The target is a tail assembly chaperone, or possibly one domain of it: MGCARQVSPTPIPARNPKPTSPKGTIMSSEDTKDVLHPVDPRKAREQAADHLGFMAGVPFDLGDGEMWELPNPAFLDTEQRKRYRDYQRDMKALDKETVDHPFIDGKTIEQNVYPYLKDGKDYDPDEQLCIALMGEDIYAKFLAAGGVPGQIDTHWKVMQRQLEERTKIDSKSN

The starting design is an 82-residue helical minibinder: SEKAEKVRLLRDWVQRLDPRPSSYNDKLERLIEQTRGGQVSNAQTVQRLEAIQEEVELHVPPDEVGNVREVFQALMDWFRSQ

Computed backbone of the complex, before any changes:
């Protein structure tokens, strides 16, 4: 049965009766006249994501008080971006086979061998995406905590689709 | 029916290309049944194939996108010619 925790950590418990005005509801978007205050890079990145309507990153619990956040695709750090570019290159260079075209007699298609191979060795795209985003050490902890690589791919594709749809809406607004 | 068999050949090719579970597998199965039952026009079939193609392109490795486009186009052209 596996863990069915597809969502973020549990909701915040009932709060103490401190003032309960909703955070950030209020004035944030209309009070942007001080926009160019350099605070710290992390806060600036979060503000840009909110402005563009991107999803916040998705947190994953690694156990023992450790957390890892699946990043917004627009804000990969330097090492993630380098590894992700290498992953993209590998995904374009998987080993090929030749098969018949399903609809055009006499025509063939060159397509990836399945199960996937890279230079004759087993290649698991779900695993390799995780390693690209997490690095080897965090990936090992993710697995030890019961993580499933395909779960990362699912979240990643949703984020990428949302980014793509947001870009389409912005370009069609005239 | 010949129309349903064509969609089944597409499904089989897509599953050989990448057999991992995906939401478009159910859509292909439904389209096979709809074409077998005469529930959809050729124009509607093309529209549904276009939507499914977009999902498949997002699912497969990037170097398969060209093949997906070519194979889907061949089938859509066949439906347009009927």
């Amino acid at each position: 049965m596996g863990c069915a925790r597809q969502v973020s950590p549990t909701p915040i418990p009932a709060r103490n009766p401190k003032p309960t005005s909703p955070k950030g509801t209020i004035m944030s978007s209309e009070d942007t006249k001080d926009v160019l205050h350099p605070v710290d890079p992390r806060k600036a990145r979060e503000q840009a994501a909110d402005h563009l309507g991107f999803m916040a990153g998705v947190p994953f619990d690694l156990g023992d008080g450790e957390m890892w956040e699946l990043p917004n695709p627009a804000f990969l750090d330097t090492e993630q971006r380098k590894r992700y570019r290498d992953y993209q290159r590998d995904m374009k260079a998987l080993d090929k086979e030749t098969v018949d075209h399903p609809f055009i007699d006499g025509k063939t298609i060159e397509q990836n061998v399945y199960p996937y191979l890279k230079d004759g060795k087993d290649y698991d795209p779900d695993e390799q995406l995780c390693i690209a985003l997490m690095g080897e050490d965090i990936y090992a902890k993710f697995l030890a905590a019961g993580g499933v690589p395909g779960q990362i791919d699912t979240h990643w594709k949703v984020m990428q689709r949302q980014l793509e749809e947001r870009t389409k809406i912005d370009s069609k607004s005239n | 029916s010949e129309k349903a068999e064509k969609v089944r050949l597409l499904r089989d090719w897509v599953q050989r290309l990448d057999p991992r579970p995906s939401s478009y597998n159910d859509k292909l199965e439904r389209l096979i049944e709809q074409t077998r039952g005469g529930q959809v026009s050729n124009a509607q079939t093309v529209q549904r194939l276009e939507a499914i193609q977009e999902e498949v392109e997002l699912h497969v490795p990037p170097d398969e996108v060209g093949n997906v486009r070519e194979v889907f186009q061949a089938l859509m052209d066949w439906f347009r010619s009927q």

The binder's first and fourth helices meet a target loop containing H101, P102, F103 and I104, in a largely hydrophobic contact. Nearby, the fourth helix forms hydrogen bonds with the target's strand residues E110 and N112, while binder loops reach the target's Y114, Y116 and D126. The third helix touches the target's R161. All structures here, and all changes in binding, come from computation rather than experiment. Each round mutates the current lead, the best design so far, and is compared with it.

Round 1. What happens with R to I at position 20 and D to Q at position 63?

Result: The design scores level with the start, which remains the current lead. Loop position 20 loses a salt bridge to target D126, but also sheds a positive charge near target K157. Position 63, in the fourth helix, trades polar bonds with target K96 and N112 for packing against M91 and K92. Losses and gains may cancel.

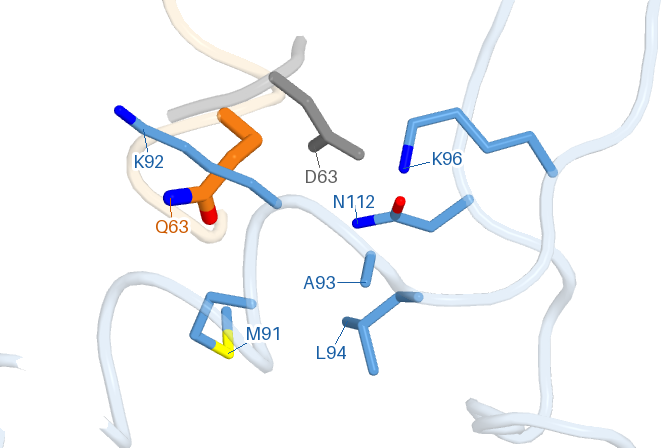
D to Q at position 63 near target M91, K92, K96 and N112, with the old side chain gray, the new one orange and the target's residues blue. In every panel, a dashed line is a polar contact in that particular model; some don't hold up in repeat predictions, and the text doesn't count them.

Round 2. How do L to I at position 9 and P to M at position 62 fare?

Result: The pair scores above the current lead, and both mutations are carried forward. In the first helix, I9 adds target P102 to the existing contact with F103. P62 only grazed target M91, whereas the longer M62 lies against K157, whose hydrocarbon stem suits a nonpolar partner. Binder E54, L58 and D63 also gain packing. Either mutation could be responsible.

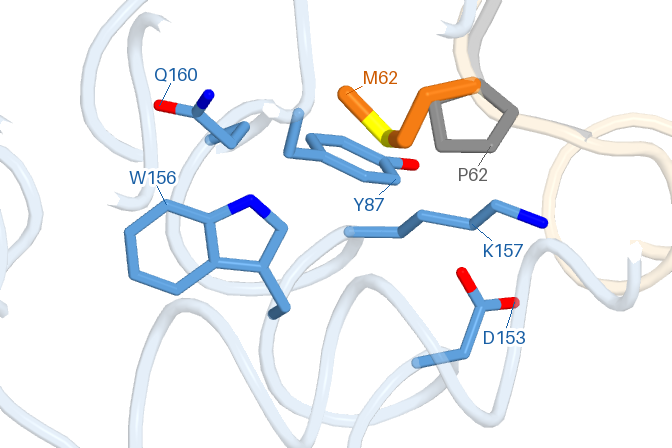
P to M at position 62 near target W156 and K157, with the old binder laid onto the new pose.

Round 3. What about I back to L at position 9, with E to P at position 54?

Result: The score is essentially unchanged, and neither mutation is kept. L9 gives up target P102, and proline in the third helix nearly loses target R161. Binder R16 and A74 gain packing on target V99 and F103, which may compensate.

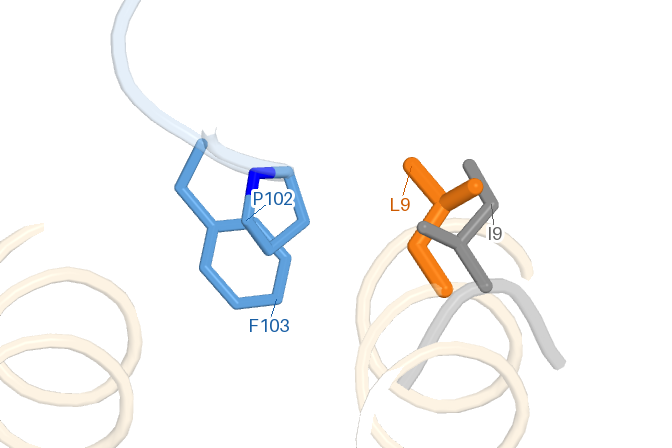
I to L at position 9 beside target P102 and F103.

Round 4. What follows from M to F at position 62 and R to P at position 69?

Result: This design scores below the current lead. F62 rests on target M91 instead of K157. Position 69 loses its salt bridge to target E164, and binder D63 loses its own to K96. Proline may disturb the fourth helix, though the two effects cannot be separated.

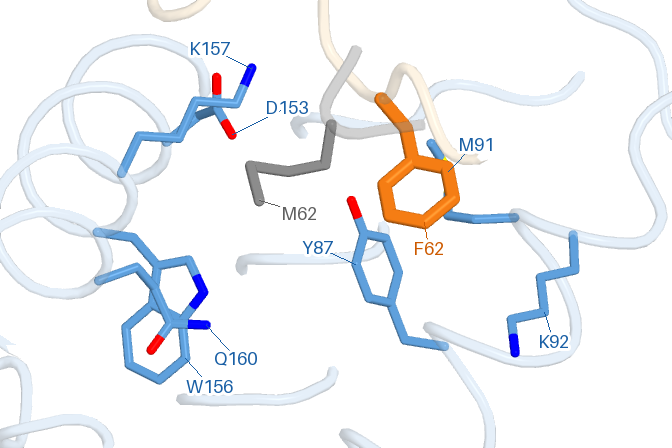
M to F at position 62, with target M91, W156 and K157 among its neighbours.

Round 5. How does the binder respond to D to E at position 18 and E to K at position 57?

Result: It scores below the current lead. Loop residue D18 made a hydrogen bond to target Y116, which the longer E18 only brushes. Position 57, in the third helix, loses its backbone hydrogen bond to target K157. Lysine may be unwelcome near the target's positive K157 and R161.

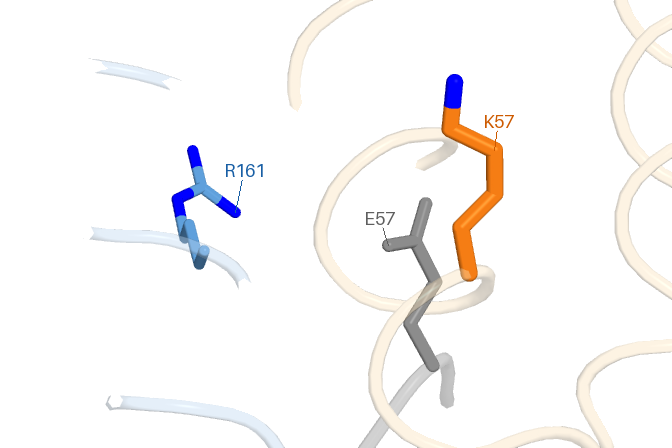
E to K at position 57 near target R161.

Round 6. What does P to R at position 61 do?

Result: The mutant scores below the current lead. Arginine keeps this loop proline's packing on target Y116 and P125, and adds contact with M91, a hydrogen bond to Y116 and salt bridges to D126 and D153. However, binder W13 and E64 lose contacts with target Q111. Proline's rigidity may hold the surrounding interface in place, which could matter more than the added bonds.

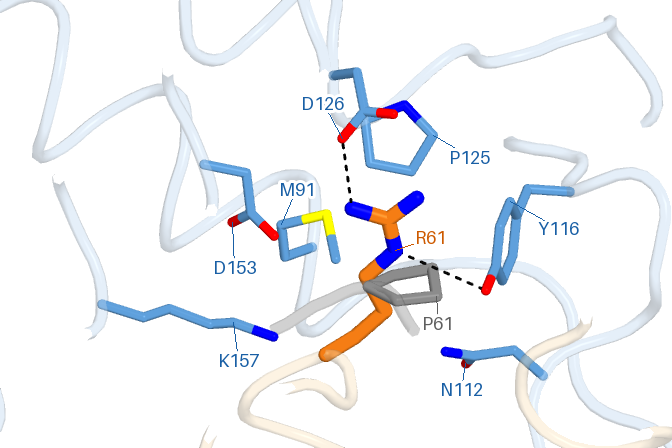
P to R at position 61 among target Y116, P125, D126 and D153.

Round 7. What happens with L to A at position 75?

Result: The design scores on a par with the current lead and is not kept. Alanine, late in the fourth helix, still touches target F103, and binder A74 joins in. A large side chain seems unnecessary here.

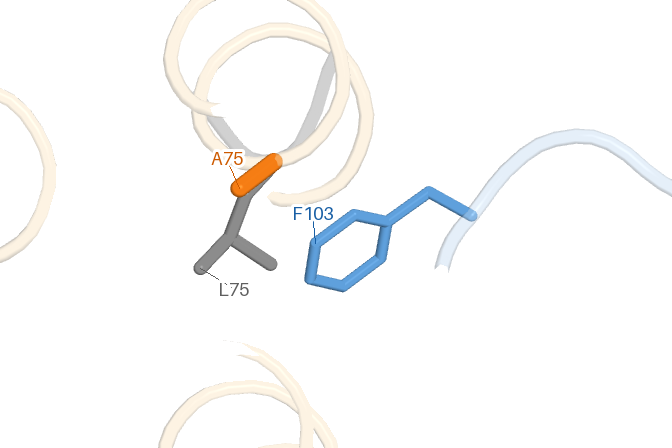
L to A at position 75 beside target F103.

Round 8. How do R to Y at position 16 and D to F at position 63 fare?

Result: They score about even with the current lead, which stays. In the first helix, Y16 replaces a salt bridge to target E97 with a hydrogen bond and packing. F63 gives up polar bonds to target K96 and N112 but spreads across M91, L94, N112, Y116 and P125. That nonpolar contact may offset the lost bonds and the packing lost by binder I9, E54 and E64.

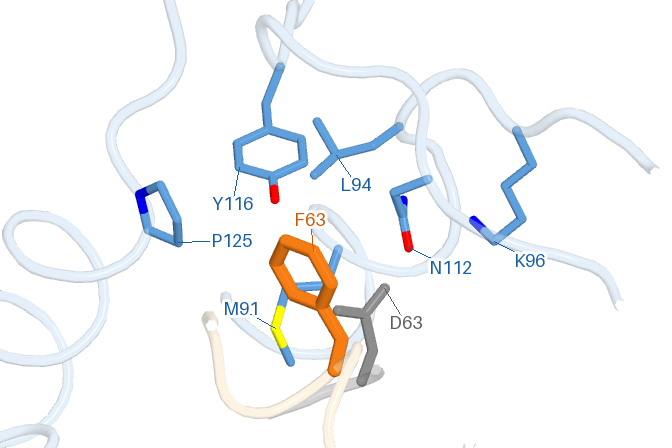
D to F at position 63 among target M91, L94, K96, N112, Y116 and P125.

Round 9. What comes of L to Y at position 17 and V to E at position 71?

Result: The pair scores far below the current lead, and the binder can no longer be placed reliably on the target. L17, in the first helix, lay against target Q111, and V71, in the fourth, against H101, P102 and F103. A charge in that hydrophobic patch or a bulky ring at position 17 could each explain the drop.

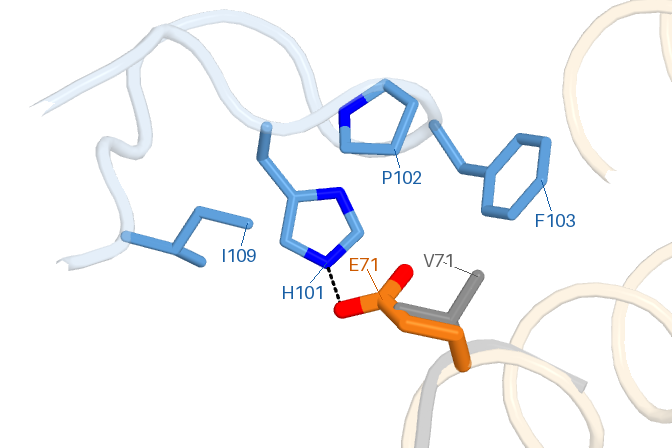
V to E at position 71 near target H101, P102, F103 and I109.

Round 10. What about L to I at position 17?

Result: This mutation scores above the current lead and is carried forward. I17 keeps the packing on target Q111, and its backbone now forms a hydrogen bond to target Y116. Isoleucine branches closer to the backbone than leucine, which may settle the end of the helix into a better position.

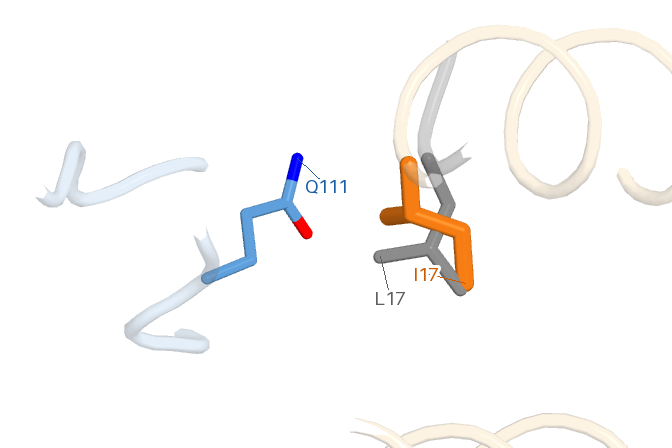
L to I at position 17 beside target Q111.

Round 11. What happens with H to A at position 59 and D to N at position 63?

Result: The design scores below the current lead. Position 59, in the third helix, only grazes target K157 with either side chain. Neutral N63 keeps contact with target M91 and N112 and bonds to the M91 backbone, but loses the K96 salt bridge. Binder R20 also loses its packing on target Y114, and binder E54 its salt bridge to R161.

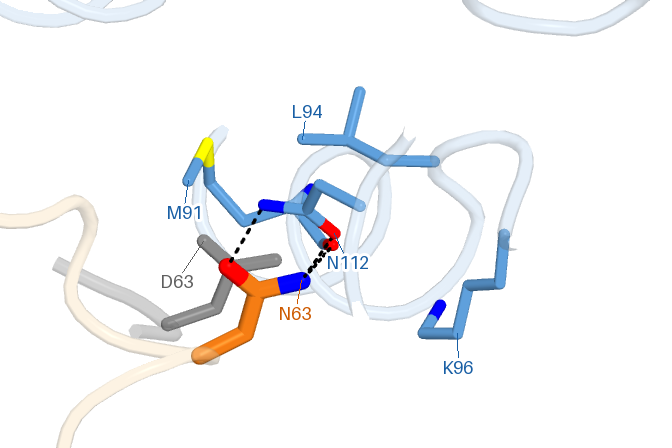
D to N at position 63 near target M91, L94, K96 and N112.

Round 12. What does H to A at position 59 do alone?

Result: It scores below the current lead, so the previous drop need not come from N63. Alanine barely reaches target D153 and K157, and binder R20 again leaves target Y114. The direct contacts explain little; histidine may support the binder's own shape.

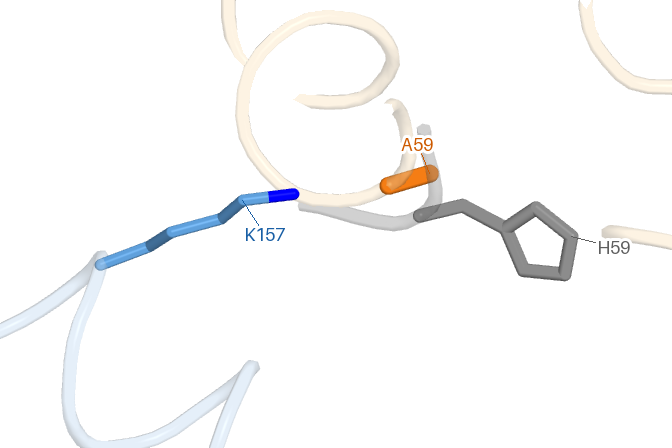
H to A at position 59 near target K157.

Round 13. How do R to V at position 20 and H to M at position 59 fare?

Result: Together they score below the current lead. V20 cannot form arginine's salt bridge to target D126 and hardly reaches Y114. M59, like histidine, only skims target K157. Either substitution may contribute.

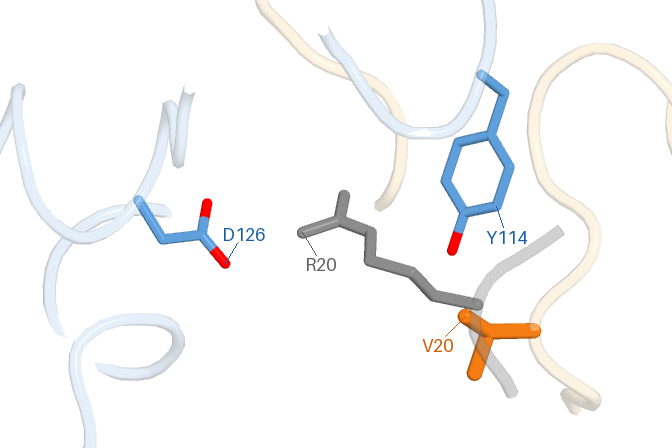
R to V at position 20 near target Y114 and D126.

Round 14. What follows from I to D at position 9 and L to M at position 58?

Result: The score hardly moves, and the current lead stays. D9 loses target P102 but still touches F103, so position 9 appears tolerant even of charge. In the third helix, M58 preserves leucine's packing and backbone hydrogen bond with target K157, as suits a similar nonpolar side chain.

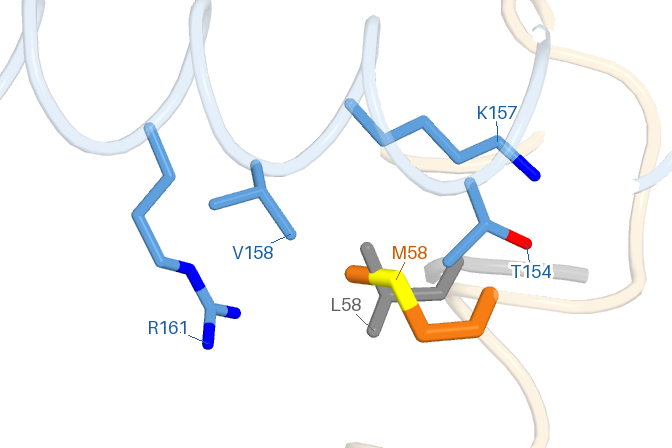
L to M at position 58 near target T154, K157, V158 and R161.

Round 15. What about E to Q at position 54 with L to R at position 75?

Result: This pair scores far below the current lead. Q54 loses the salt bridge and most of the contact with target R161. R75 still touches target F103, but binder K6 no longer does, and binder R20 and E57 also lose contacts. Proline at 54 and alanine at 75 were tolerated in an earlier lead, so a bulky charge beside F103 is a plausible cause, though not an isolated one.

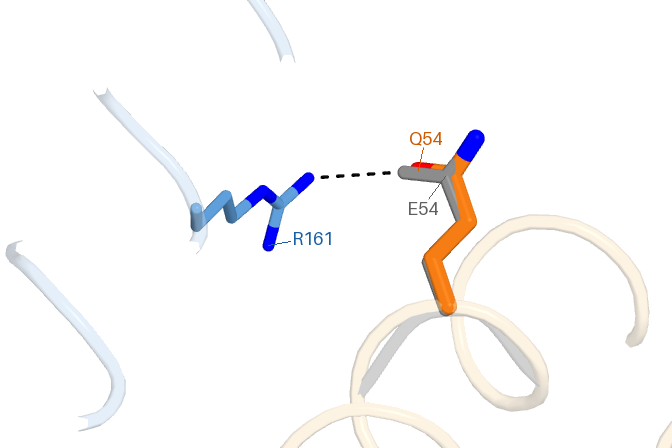
E to Q at position 54 near target R161, with the old binder laid onto the new pose.

Round 16. How does the binder respond to Y to E at position 24 and L to I at position 49?

Result: It scores below the current lead. These positions, in the second and third helices, have no stable contact with the target before or after. Yet binder I17, R20 and E54 lose interactions with target Y116, Y114 and R161, respectively, perhaps through altered packing within the binder.

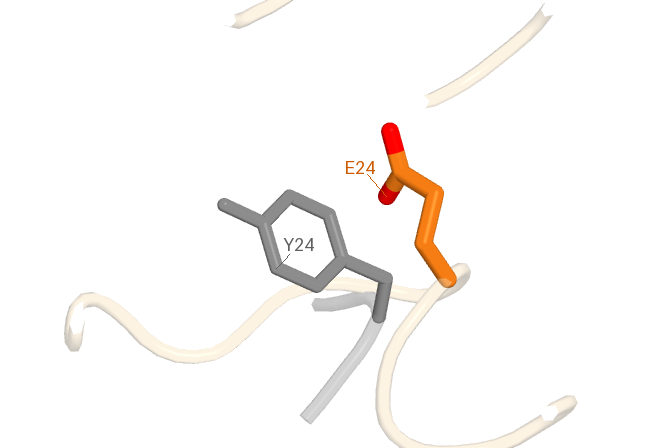
Y to E at position 24, with no target residue close enough to draw.

Round 17. What does R to G at position 20 do?

Result: The mutant scores below the current lead. Glycine loses both target Y114 and D126, and may loosen the loop, since binder E54, E57 and P61 lose interactions too. Arginine appears useful in this lead, although replacing it in round 1, alongside another mutation and before it packed on Y114, made little difference.

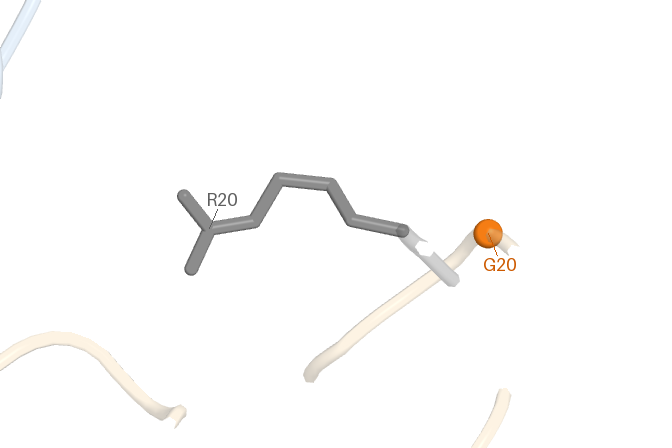
R to G at position 20, with the old binder laid onto the new pose and no target residue close enough to draw.

Round 18. What comes of E to F at position 64 and R to I at position 69?

Result: The design scores far below the current lead. In the fourth helix, F64 packs against target N112 and Y116 but cannot make glutamate's hydrogen bonds to the N112 backbone and side chain. I69 loses the salt bridge to target E164. Binder D63 also loses its polar bonds, and binder N67 its packing on target I109. This polar network probably matters, though neither mutation is tested alone.

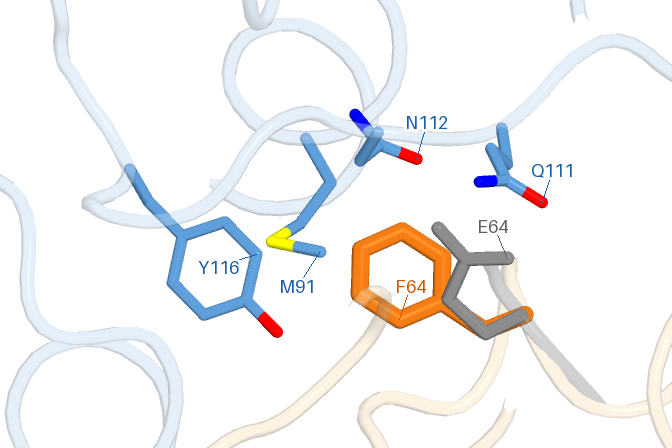
E to F at position 64 near target M91, Q111, N112 and Y116.

The best design overall is the lead from round 10, which carries L to I at positions 9 and 17 and P to M at position 62. It scores far above the start, and its interface is predicted with confidence: SEKAEKVRILRDWVQRIDPRPSSYNDKLERLIEQTRGGQVSNAQTVQRLEAIQEEVELHVPMDEVGNVREVFQALMDWFRSQ

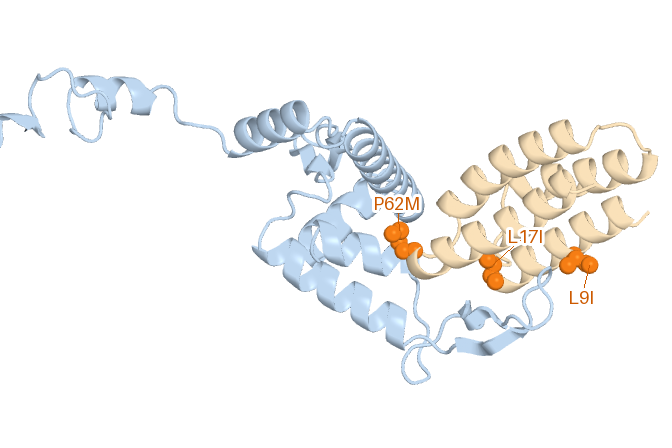
The final complex, with the target pale blue, the binder pale orange and the side chains that differ from the start as orange spheres.

For this target, the predictions favor a mostly nonpolar face against the P102 and F103 loop, supplied by binder L10, W13, V71 and A74. Position 9 is flexible in its needs, and position 75 accepts leucine or alanine. Isoleucine is favored at 17, beside target Q111, and proline at 61, against Y116 and P125. Nonpolar L58 and M62 cover target K157, with M62 also reaching W156, although its benefit is never isolated.

Around these contacts, the predictions favor keeping binder R20 for target Y114 and D126, E64 for N112, R69 for E164, and acidic residues at 54 and 57 near R161. Apart from R20, that support comes from paired mutations. Position 63 appears to accept either polar bonding or broader packing, while H59 is worth keeping despite its slight contact.

The predictions argue against arginine at 61, glycine at 20 and alanine at 59. Less certainly, they discourage charge at 71 or 75, a bulky ring at 17 or 64, proline at 69, and changes at 24 and 49, even though those two lie away from the target.